# Fitting a helical minibinder to a lysozyme inhibitor

The site on this membrane-bound inhibitor of C-type lysozyme, from Hyphomicrobiales, posed a problem of mixed chemistry. Nonpolar side chains on its strands lay among hydroxyls, amides, exposed backbone and an aspartate, so a binder had to cover greasy surface without stranding polar groups. All structures and outcomes here were computed, not measured.

Target sequence: MTKTLCRTTSGLLAGALLIAAGPAFADATAHYTCKNGLTFVAAFTTTPGSVALAFADGRKVTLPQAVSADGGRYVKGKTEFWIKGQGGTLTRAGKTTNCQASN

Starting binder, 76 residues: MSKEQQRKAFKVFQIYNGLSNRVLLIDRQIKELKKKLAEEPSEEIEQKIKILEAIKKNLKEQMKPIYELLKEIQSQ

The two are predicted to dock like this:
């Protein structure tokens, strides 16, 4: 079966070729475990700066890079992901948890 | 990609990201200065913009070899 990308190409041709290349083009990935028990994979890109978060329950969100006083900051709506070194925080709807990269 | 390569790429990425953040800060500063310039001509403000644009250009030049290193790590 040619990468079931045939489904994506048949149904989503406008962006399908970019999607097939996009996940393979993540510039860095890190696995995060948070104090509230949450786990996710962060796939970072640099051009343009963004991060795609993939949670264990299958939910995904992409956050554009935002200006940060320190470290890296990614924000969309009420979701903010901040990183520095192996540490970071995830804020969702005003609730913040500390997270650690396991790379 | 191995766990070691992922760790190395993540460290290099964070160096790149720090420089990228400085570029975003400079872009915001230039935007604010251009807004002031549209309200009233000022040679001082134009000079500040030129200095900031030069700093931004230098940062982007520094970022190029770091990005190439990041891609090299990922190709292993």
């Amino acid at each position: 079966m040619t990468k079931t990308l045939c489904r994506t190409t048949s149904g989503l041709l406008a962006g399908a070729l970019l999607i097939a290349a996009g996940p393979a083009f993540a510039d860095a990935t890190a696995h995060y475990t948070c104090k509230n028990g949450l786990t996710f994979v962060a796939a970072f890109t640099t051009t343009p700066g963004s991060v795609a978060l993939a949670f264990a329950d299958g939910r995904k969100v992409t956050l554009p890079q935002a200006v940060s006083a320190d470290g890296g900051r990614y924000v969309k709506g009420k979701t903010e992901f901040w990183i520095k070194g192996q540490g970071g925080t995830l804020t969702r709807a005003g609730k913040t948890t500390n997270c650690q990269a396991s790379n | 990609m191995s766990k070691e390569q992922q760790r190395k790429a993540f460290k290099v990425f964070q160096i790149y990201n720090g420089l990228s953040n400085r570029v975003l800060l400079i872009d915001r500063q230039i935007k604010e200065l251009k807004k002031k310039l549209a309200e009233e001509p000022s040679e001082e403000i134009e000079q500040k913009i030129k200095i900031l644009e030069a700093i931004k250009k230098n940062l982007k030049e520094q970022m190029k070899p770091i990005y190439e290193l990041l891609k090299e790590i990922q190709s292993q």

The binder's first helix lay across the site, and its second reached the target's Asp27. Mutated residues were always the binder's. Each mutant was made from, and compared with, the best design so far, called the baseline.

## The nonpolar patch and the edge around target Asp27

The first mutant had glutamate in place of Phe13, isoleucine in place of Arg28 and asparagine in place of Gln74. Phe13 had packed on target Ala28, Phe44 and Thr46, Arg28 had grazed target Val67, and Gln74 had hydrogen-bonded to the backbone of target Ala26 and Asp27. Predicted binding was greatly reduced, and no reliable pose emerged. A charge on the nonpolar patch was a plausible cause, though not isolated.

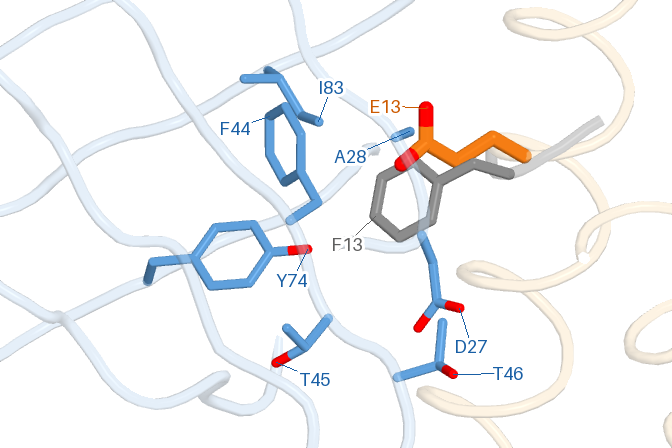
Glutamate in place of Phe13, laid onto the starting pose near target Ala28, Phe44 and Thr46, with the old side chain gray, the new one orange and target residues blue. These views use one predicted model apiece and draw its polar contacts as dashes; the text goes by what most predictions agree on, which may be fewer bonds.

Next came glutamate in place of Arg28, glutamine in place of Lys71 and lysine in place of Gln74. Beside Gln74's backbone bonds, Lys71 had formed a salt bridge with target Asp27. This mutant scored above the start and became the baseline. Lys74 took over the salt bridge and kept the bond to target Ala26, Gln71 hydrogen-bonded to Asp27, and Glu28 only brushed target Val67. The rearrangement may have suited the carboxylate better, but no mutation could be credited alone.

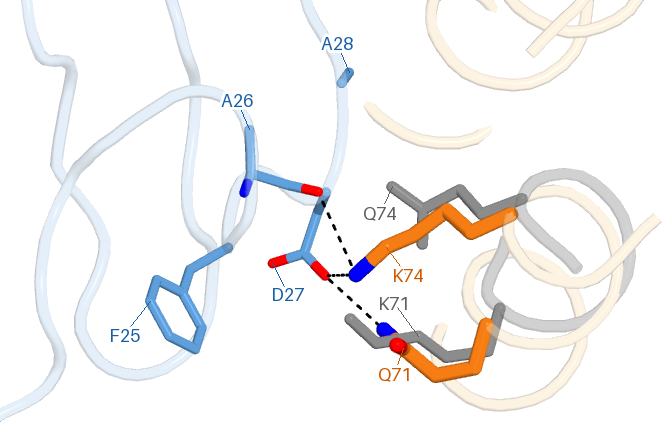
Lysine in place of Gln74 and glutamine in place of Lys71, with target Ala26 and Asp27.

## The polar center and the flanks

Lysine in place of Asn17 arrived with methionine in place of Leu24 and serine in place of Tyr67. Asn17 had hydrogen-bonded to target Gln65 and Tyr74, Leu24 had rested on target Gln65 and Val67, and Tyr67 on target Thr46. Predicted affinity was much lower, with no dependable pose. Unlike an amide, lysine cannot accept hydrogen bonds through its side chain, which may have contributed.

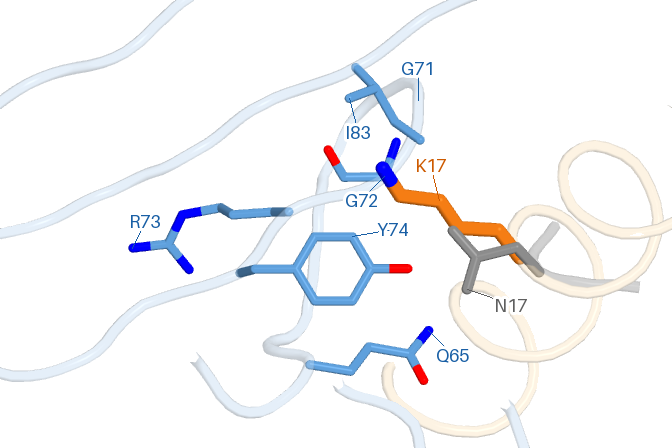
Lysine in place of Asn17, laid onto the baseline pose near target Gln65, Tyr74 and Ile83.

Glutamate in place of Lys34 reversed a charge that had no steady contact with the target. Predicted binding was essentially unchanged. The glutamate also stayed clear, presumably facing solvent, and was not kept.

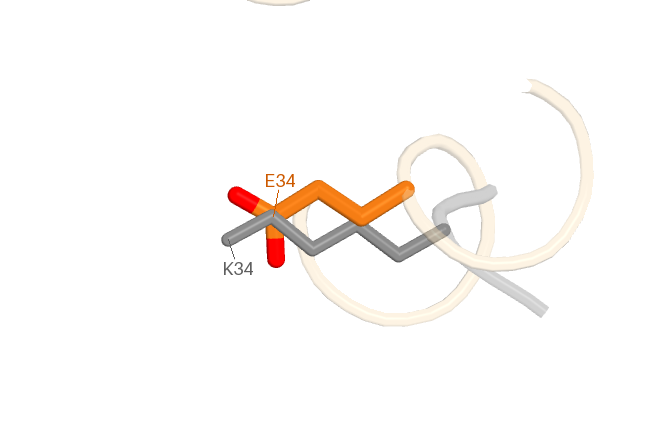
Glutamate in place of Lys34, with no target residue close enough to draw.

Another mutant combined histidine in place of Gln6, phenylalanine in place of Gln14 and glycine in place of Leu25. Gln6 had skimmed target Thr29 and Asn103, Gln14 had hydrogen-bonded to the backbone of target Gly85, and Leu25 had packed on target Val67. It scored far below the baseline. Phe14 lay against target Ile83, Lys84 and Gly85 without the hydrogen bond, while His6 and Gly25 made only glancing contact. The lost bond or glycine's tendency to loosen a helix could have been responsible.

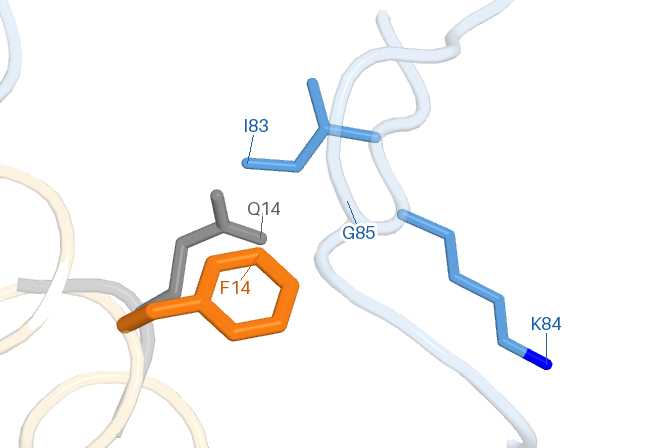
Phenylalanine in place of Gln14, with target Ile83, Lys84 and Gly85.

Tryptophan in place of Asn21 was tested with isoleucine in place of Leu24 and lysine in place of Leu70. Asn21 had hydrogen-bonded to the backbone of target Ser68, Leu24 had covered target Gln65 and Val67, and Leu70 had leaned on target Asp27. The mutant was expected to be a much weaker binder and could not be placed with confidence. A bulky indole may have crowded the target loop, although the other mutations remained suspects.

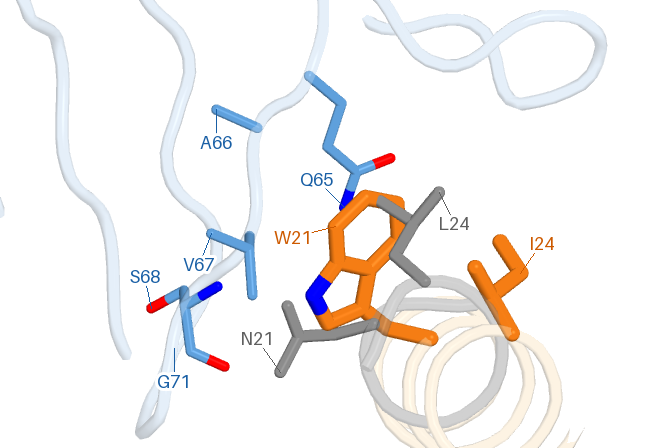
Tryptophan in place of Asn21 and isoleucine in place of Leu24, with target Gln65, Val67 and Ser68.

## Around target Thr46 and Ile83

Glutamine in place of Tyr16 removed a ring that had packed on target Thr46. The mutant scored level with the baseline and was set aside. Gln16 still touched Thr46, and binder Phe13 gained target Ile83 while binder Tyr67 lost Thr46. This contact apparently did not require a ring.

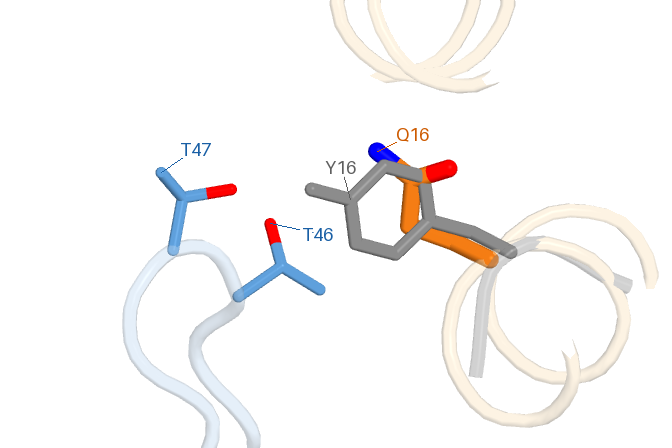
Glutamine in place of Tyr16, with target Thr46 and Thr47.

Lysine in place of Phe13, on its own, changed the residue covering target Ala28, Phe44 and Thr46. Predicted binding was sharply reduced, and no trustworthy pose remained. Here the loss belonged to one position, probably because a flexible, charged chain could not replace a flat ring on nonpolar surface.

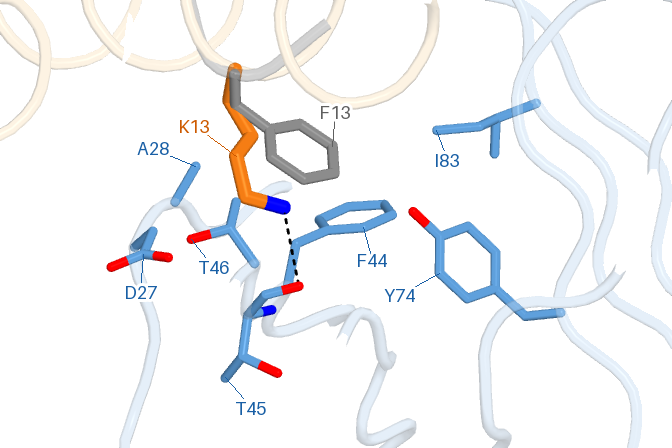
Lysine in place of Phe13, near target Ala28, Phe44 and Thr46.

Glutamine in place of Asn17 added a methylene to the amide that had bonded to target Gln65 and Tyr74. Predicted affinity was higher, and this mutant became the baseline. Gln17 kept the Tyr74 bond, made a backbone hydrogen bond with Gln65 and packed on target Gly72 and Ile83. Binder Phe10 and Gln14 also reached Ile83, while Leu24 gained target Ala66 and Leu25 eased off target Val67. The longer side chain seemed to fill space while preserving polar pairing.

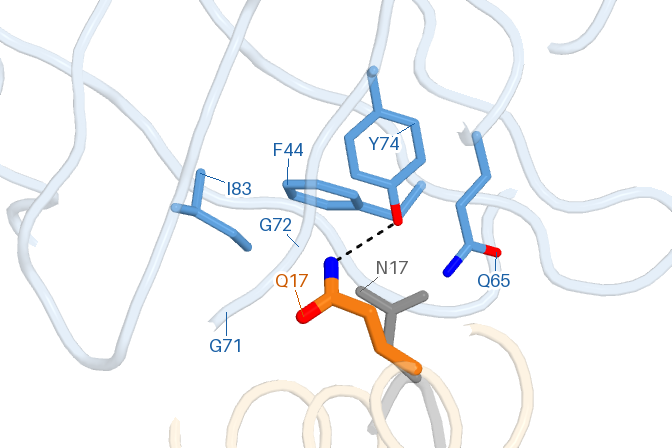
Glutamine in place of Asn17, with target Gln65, Gly72, Tyr74 and Ile83.

## The rim and the target loop bearing Val67

Glutamate in place of Gln6 came with aspartate in place of Arg22 and isoleucine in place of Ala54. Of the old residues, only Gln6 had even brushed the target, at Asn103. Predicted binding stayed about the same, so the baseline stood. Glu6 packed on target Thr29 and hydrogen-bonded to target His31, while the other two stayed clear. An exposed bond like this may gain little over bonding to water.

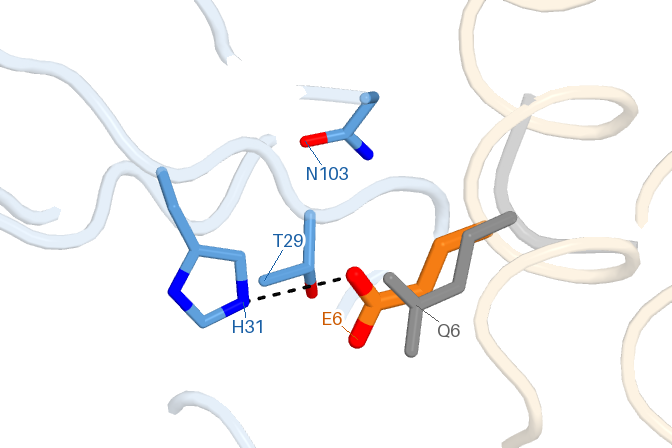
Glutamate in place of Gln6, with target Thr29, His31 and Asn103.

The next mutant carried asparagine in place of Gln14, tryptophan in place of Leu24 and arginine in place of Leu25. Gln14 had engaged target Ile83 and Gly85, Leu24 had packed on target Gln65 and Ala66, and Leu25 had grazed target Val67. Predicted affinity was far lower. Trp24 added Val67 and Arg25 bonded to the backbone of target Ala69, but Asn14 held only Gly85. Binder Phe10 also lost Ile83, and binder Gln17 and Ser20 lost their bonds to Gln65. Bulk at the loop may have displaced the helix from these central contacts.

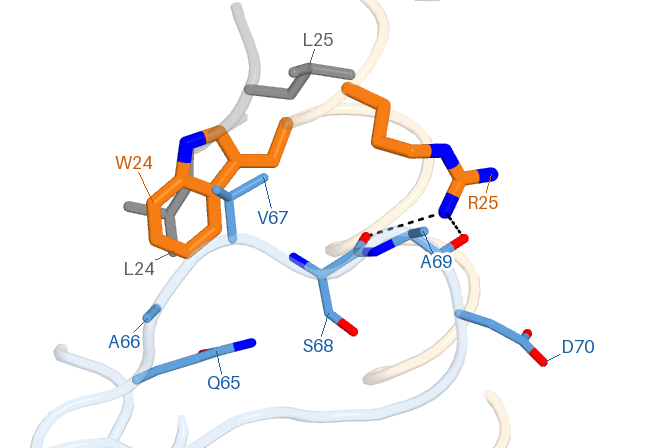
Tryptophan in place of Leu24 and arginine in place of Leu25, with target Gln65, Ala66, Val67 and Ala69.

Tyrosine in place of Arg7 was joined by asparagine in place of Tyr67 and histidine in place of Lys74. The old residues had touched target Asn103, Thr46 and the Ala26–Asp27 edge, respectively. The mutant scored about even with the baseline and was not adopted. Tyr7 added target Gln86, Asn67 hydrogen-bonded to Thr46, and His74 bonded to Asp27's backbone without a salt bridge. Either that bridge was dispensable or the new contacts offset its loss.

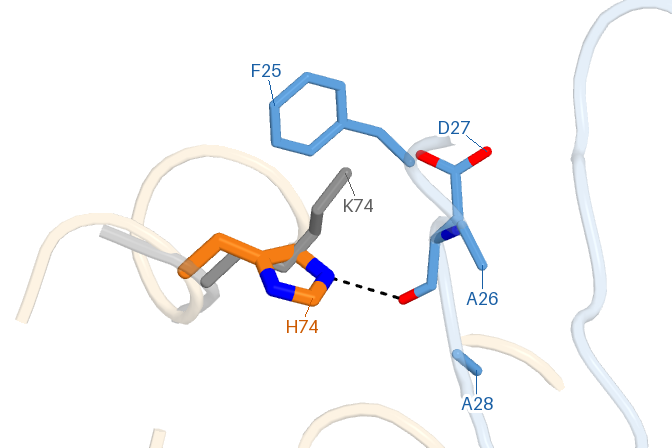
Histidine in place of Lys74, with target Ala26 and Asp27.

Alanine in place of Lys31 trimmed a side chain with no lasting target contact. Predicted affinity was similar, and the baseline stayed. Ala31 made no steady contact either, as suited a position outside the interface.

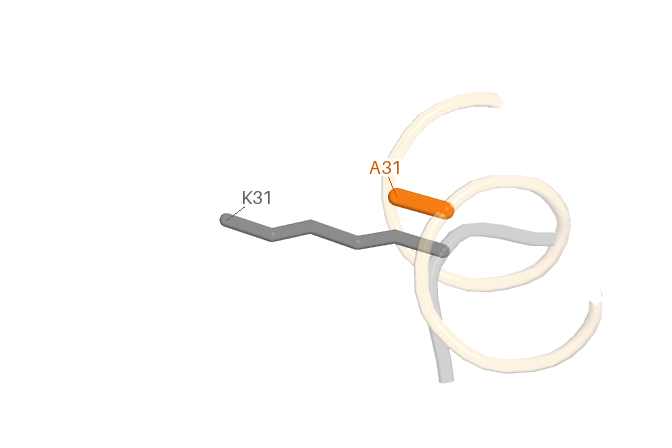
Alanine in place of Lys31, with no target residue near enough to show.

## The strand face and its neighboring loops

Leucine in place of Phe10 accompanied leucine in place of Tyr67 and proline in place of Lys74. Phe10 had spanned target Ala30, Phe44 and Ile83, Tyr67 had touched target Thr46, and Lys74 had paired with target Asp27. This mutant was expected to bind far more weakly. Leu67 retained Thr46, but Leu10 reached only Phe44, Pro74 lost contact, and binder Gln71 released Asp27. Thinner nonpolar coverage and a helix disrupted by proline were both plausible causes.

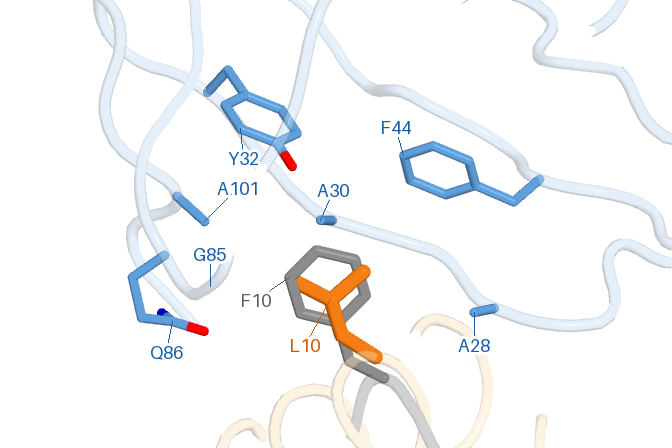
Leucine in place of Phe10, with target Ala30, Tyr32 and Phe44.

Then came lysine in place of Arg7, tryptophan in place of Tyr16 and lysine in place of Leu25. Arg7 had packed on target Asn103, Tyr16 on target Thr46, and Leu25 had just reached target Val67. Predicted binding was improved, making this the new baseline. Trp16 covered both Thr46 and target Gly49, Lys25 packed on Val67, and Lys7 drew back from Asn103. Binder Gln17 also packed on target Tyr74. The broader indole may have helped, but it was never tested alone.

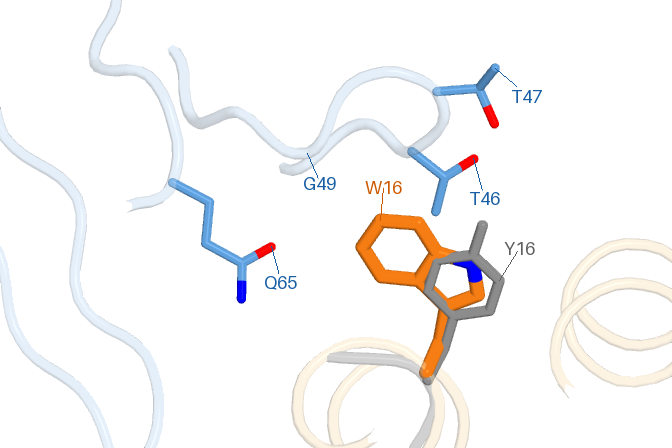
Tryptophan in place of Tyr16, with target Thr46 and Gly49.

Asparagine in place of Gln17 shortened the side chain that had touched target Gln65, Gly72, Tyr74 and Ile83. The mutant scored below the baseline and was dropped. Asn17 bonded to Gln65 and Tyr74 but lost the packing, while binder Phe10 and Gln14 left Ile83 and Trp16 left target Gly49. This mirrored the earlier lengthening, suggesting that glutamine's reach helped seat its neighbors too.

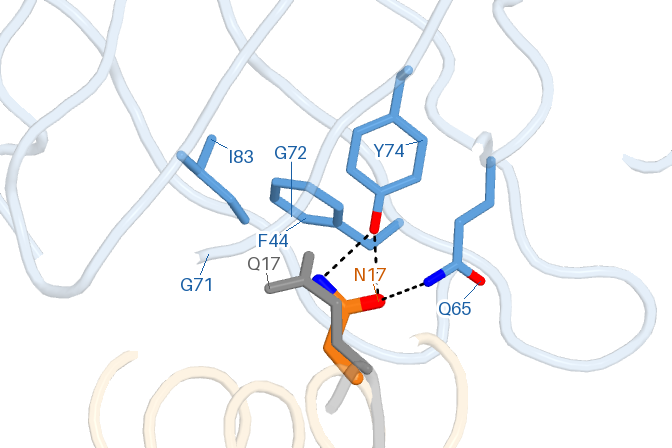
Asparagine in place of Gln17, with target Gln65, Gly72, Tyr74 and Ile83.

Glutamine in place of Leu24 put an amide where a hydrocarbon had rested on target Gln65 and Ala66. Predicted affinity was lower, so leucine stayed. Gln24 shifted to target Val67 and bonded to its backbone, and binder Lys25 bonded to that of target Ser68, but Gln17 stopped packing on target Tyr74. The new bonds apparently did not repay the lost packing.

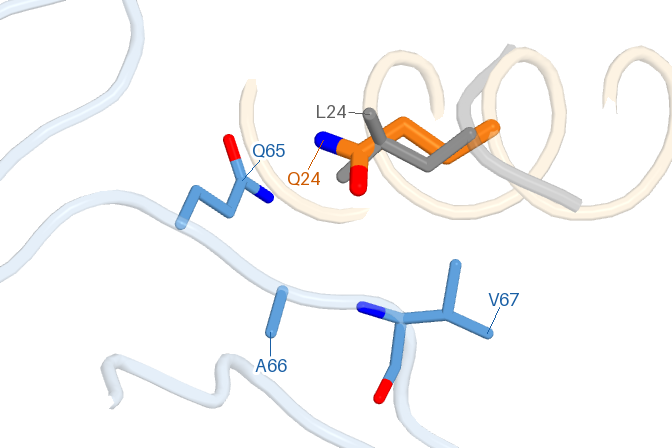
Glutamine in place of Leu24, with target Gln65, Ala66 and Val67.

Arginine in place of Phe13 was combined with methionine in place of Leu24 and isoleucine in place of Glu28. Phe13 had covered the patch around target Phe44, Leu24 had lain on target Gln65 and Ala66, and Glu28 on target Val67. Predicted binding was heavily reduced. Met24 kept its partners and added Val67, but Arg13 scarcely reached Phe44, Ile28 lost contact, and binder Phe10 and Gln14 left target Ile83. Given the lone lysine mutant, losing Phe13 was the likeliest cause.

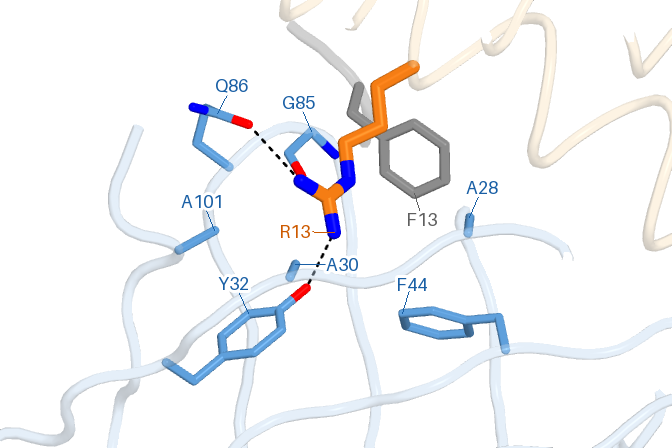
Arginine in place of Phe13, with target Ala28, Ala30 and Phe44.

Isoleucine in place of Lys25 exchanged the side chain lying against target Val67. Predicted binding was effectively unchanged, and lysine was retained. Ile25 packed on the same valine, suggesting that either side chain supplied enough hydrocarbon.

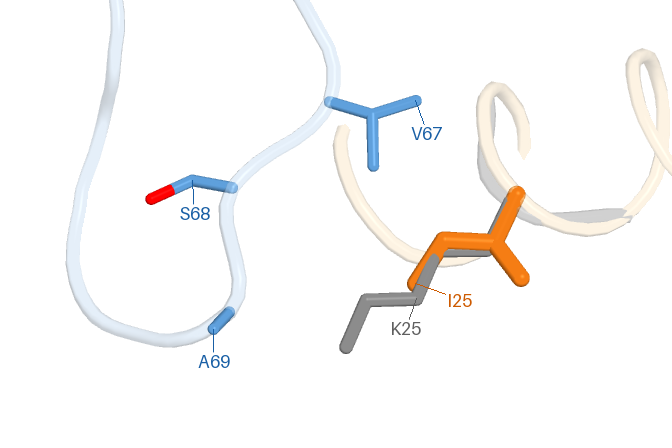
Isoleucine in place of Lys25, with target Val67, Ser68 and Ala69.

## What the target wanted

The best design carried Lys7, Trp16, Gln17, Lys25, Glu28, Gln71 and Lys74. It scored far above the start, with a confidently predicted interface.

Final binder: MSKEQQKKAFKVFQIWQGLSNRVLKIDEQIKELKKKLAEEPSEEIEQKIKILEAIKKNLKEQMKPIYELLQEIKSQ

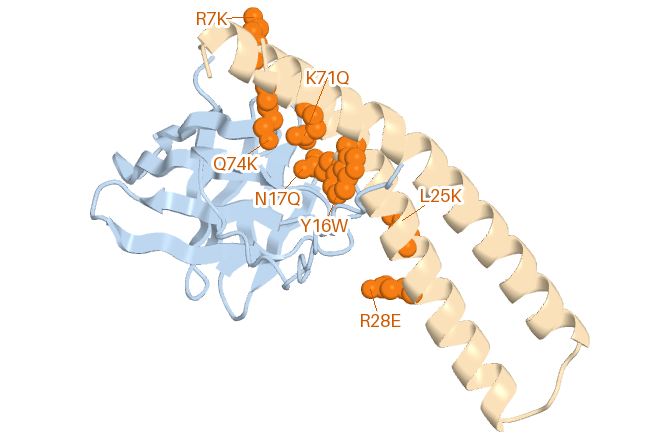
The whole final complex, with the target pale blue, the binder pale orange and side chains that differ from the start as orange spheres.

The predictions favored phenylalanine at binder position 13 over the patch around target Phe44 and, less certainly, at position 10. They favored glutamine over asparagine at 17, long enough to bond to target Tyr74 while packing on Gly72 and Ile83, and leucine over glutamine at 24, against target Gln65 and Ala66. Binder Gln14, Ser20 and Asn21 supplied hydrogen bonds to target Gly85, Gln65 and Ser68, though none was tested alone.

The edges appeared more forgiving. Binder Trp16 and the donors Gln71 and Lys74 at target Asp27 arrived in improved combinations, lysine or isoleucine served at 25, and the changes at 31 and 34 made little difference.

The predictions argued most clearly against charge at binder position 13. Lysine at 17, tryptophan at 21 or 24, glycine at 25 and proline at 74 warranted caution, each having appeared only in combinations that scored far lower. Extra hydrogen bonds at the rim brought no predicted gain when central packing was lost.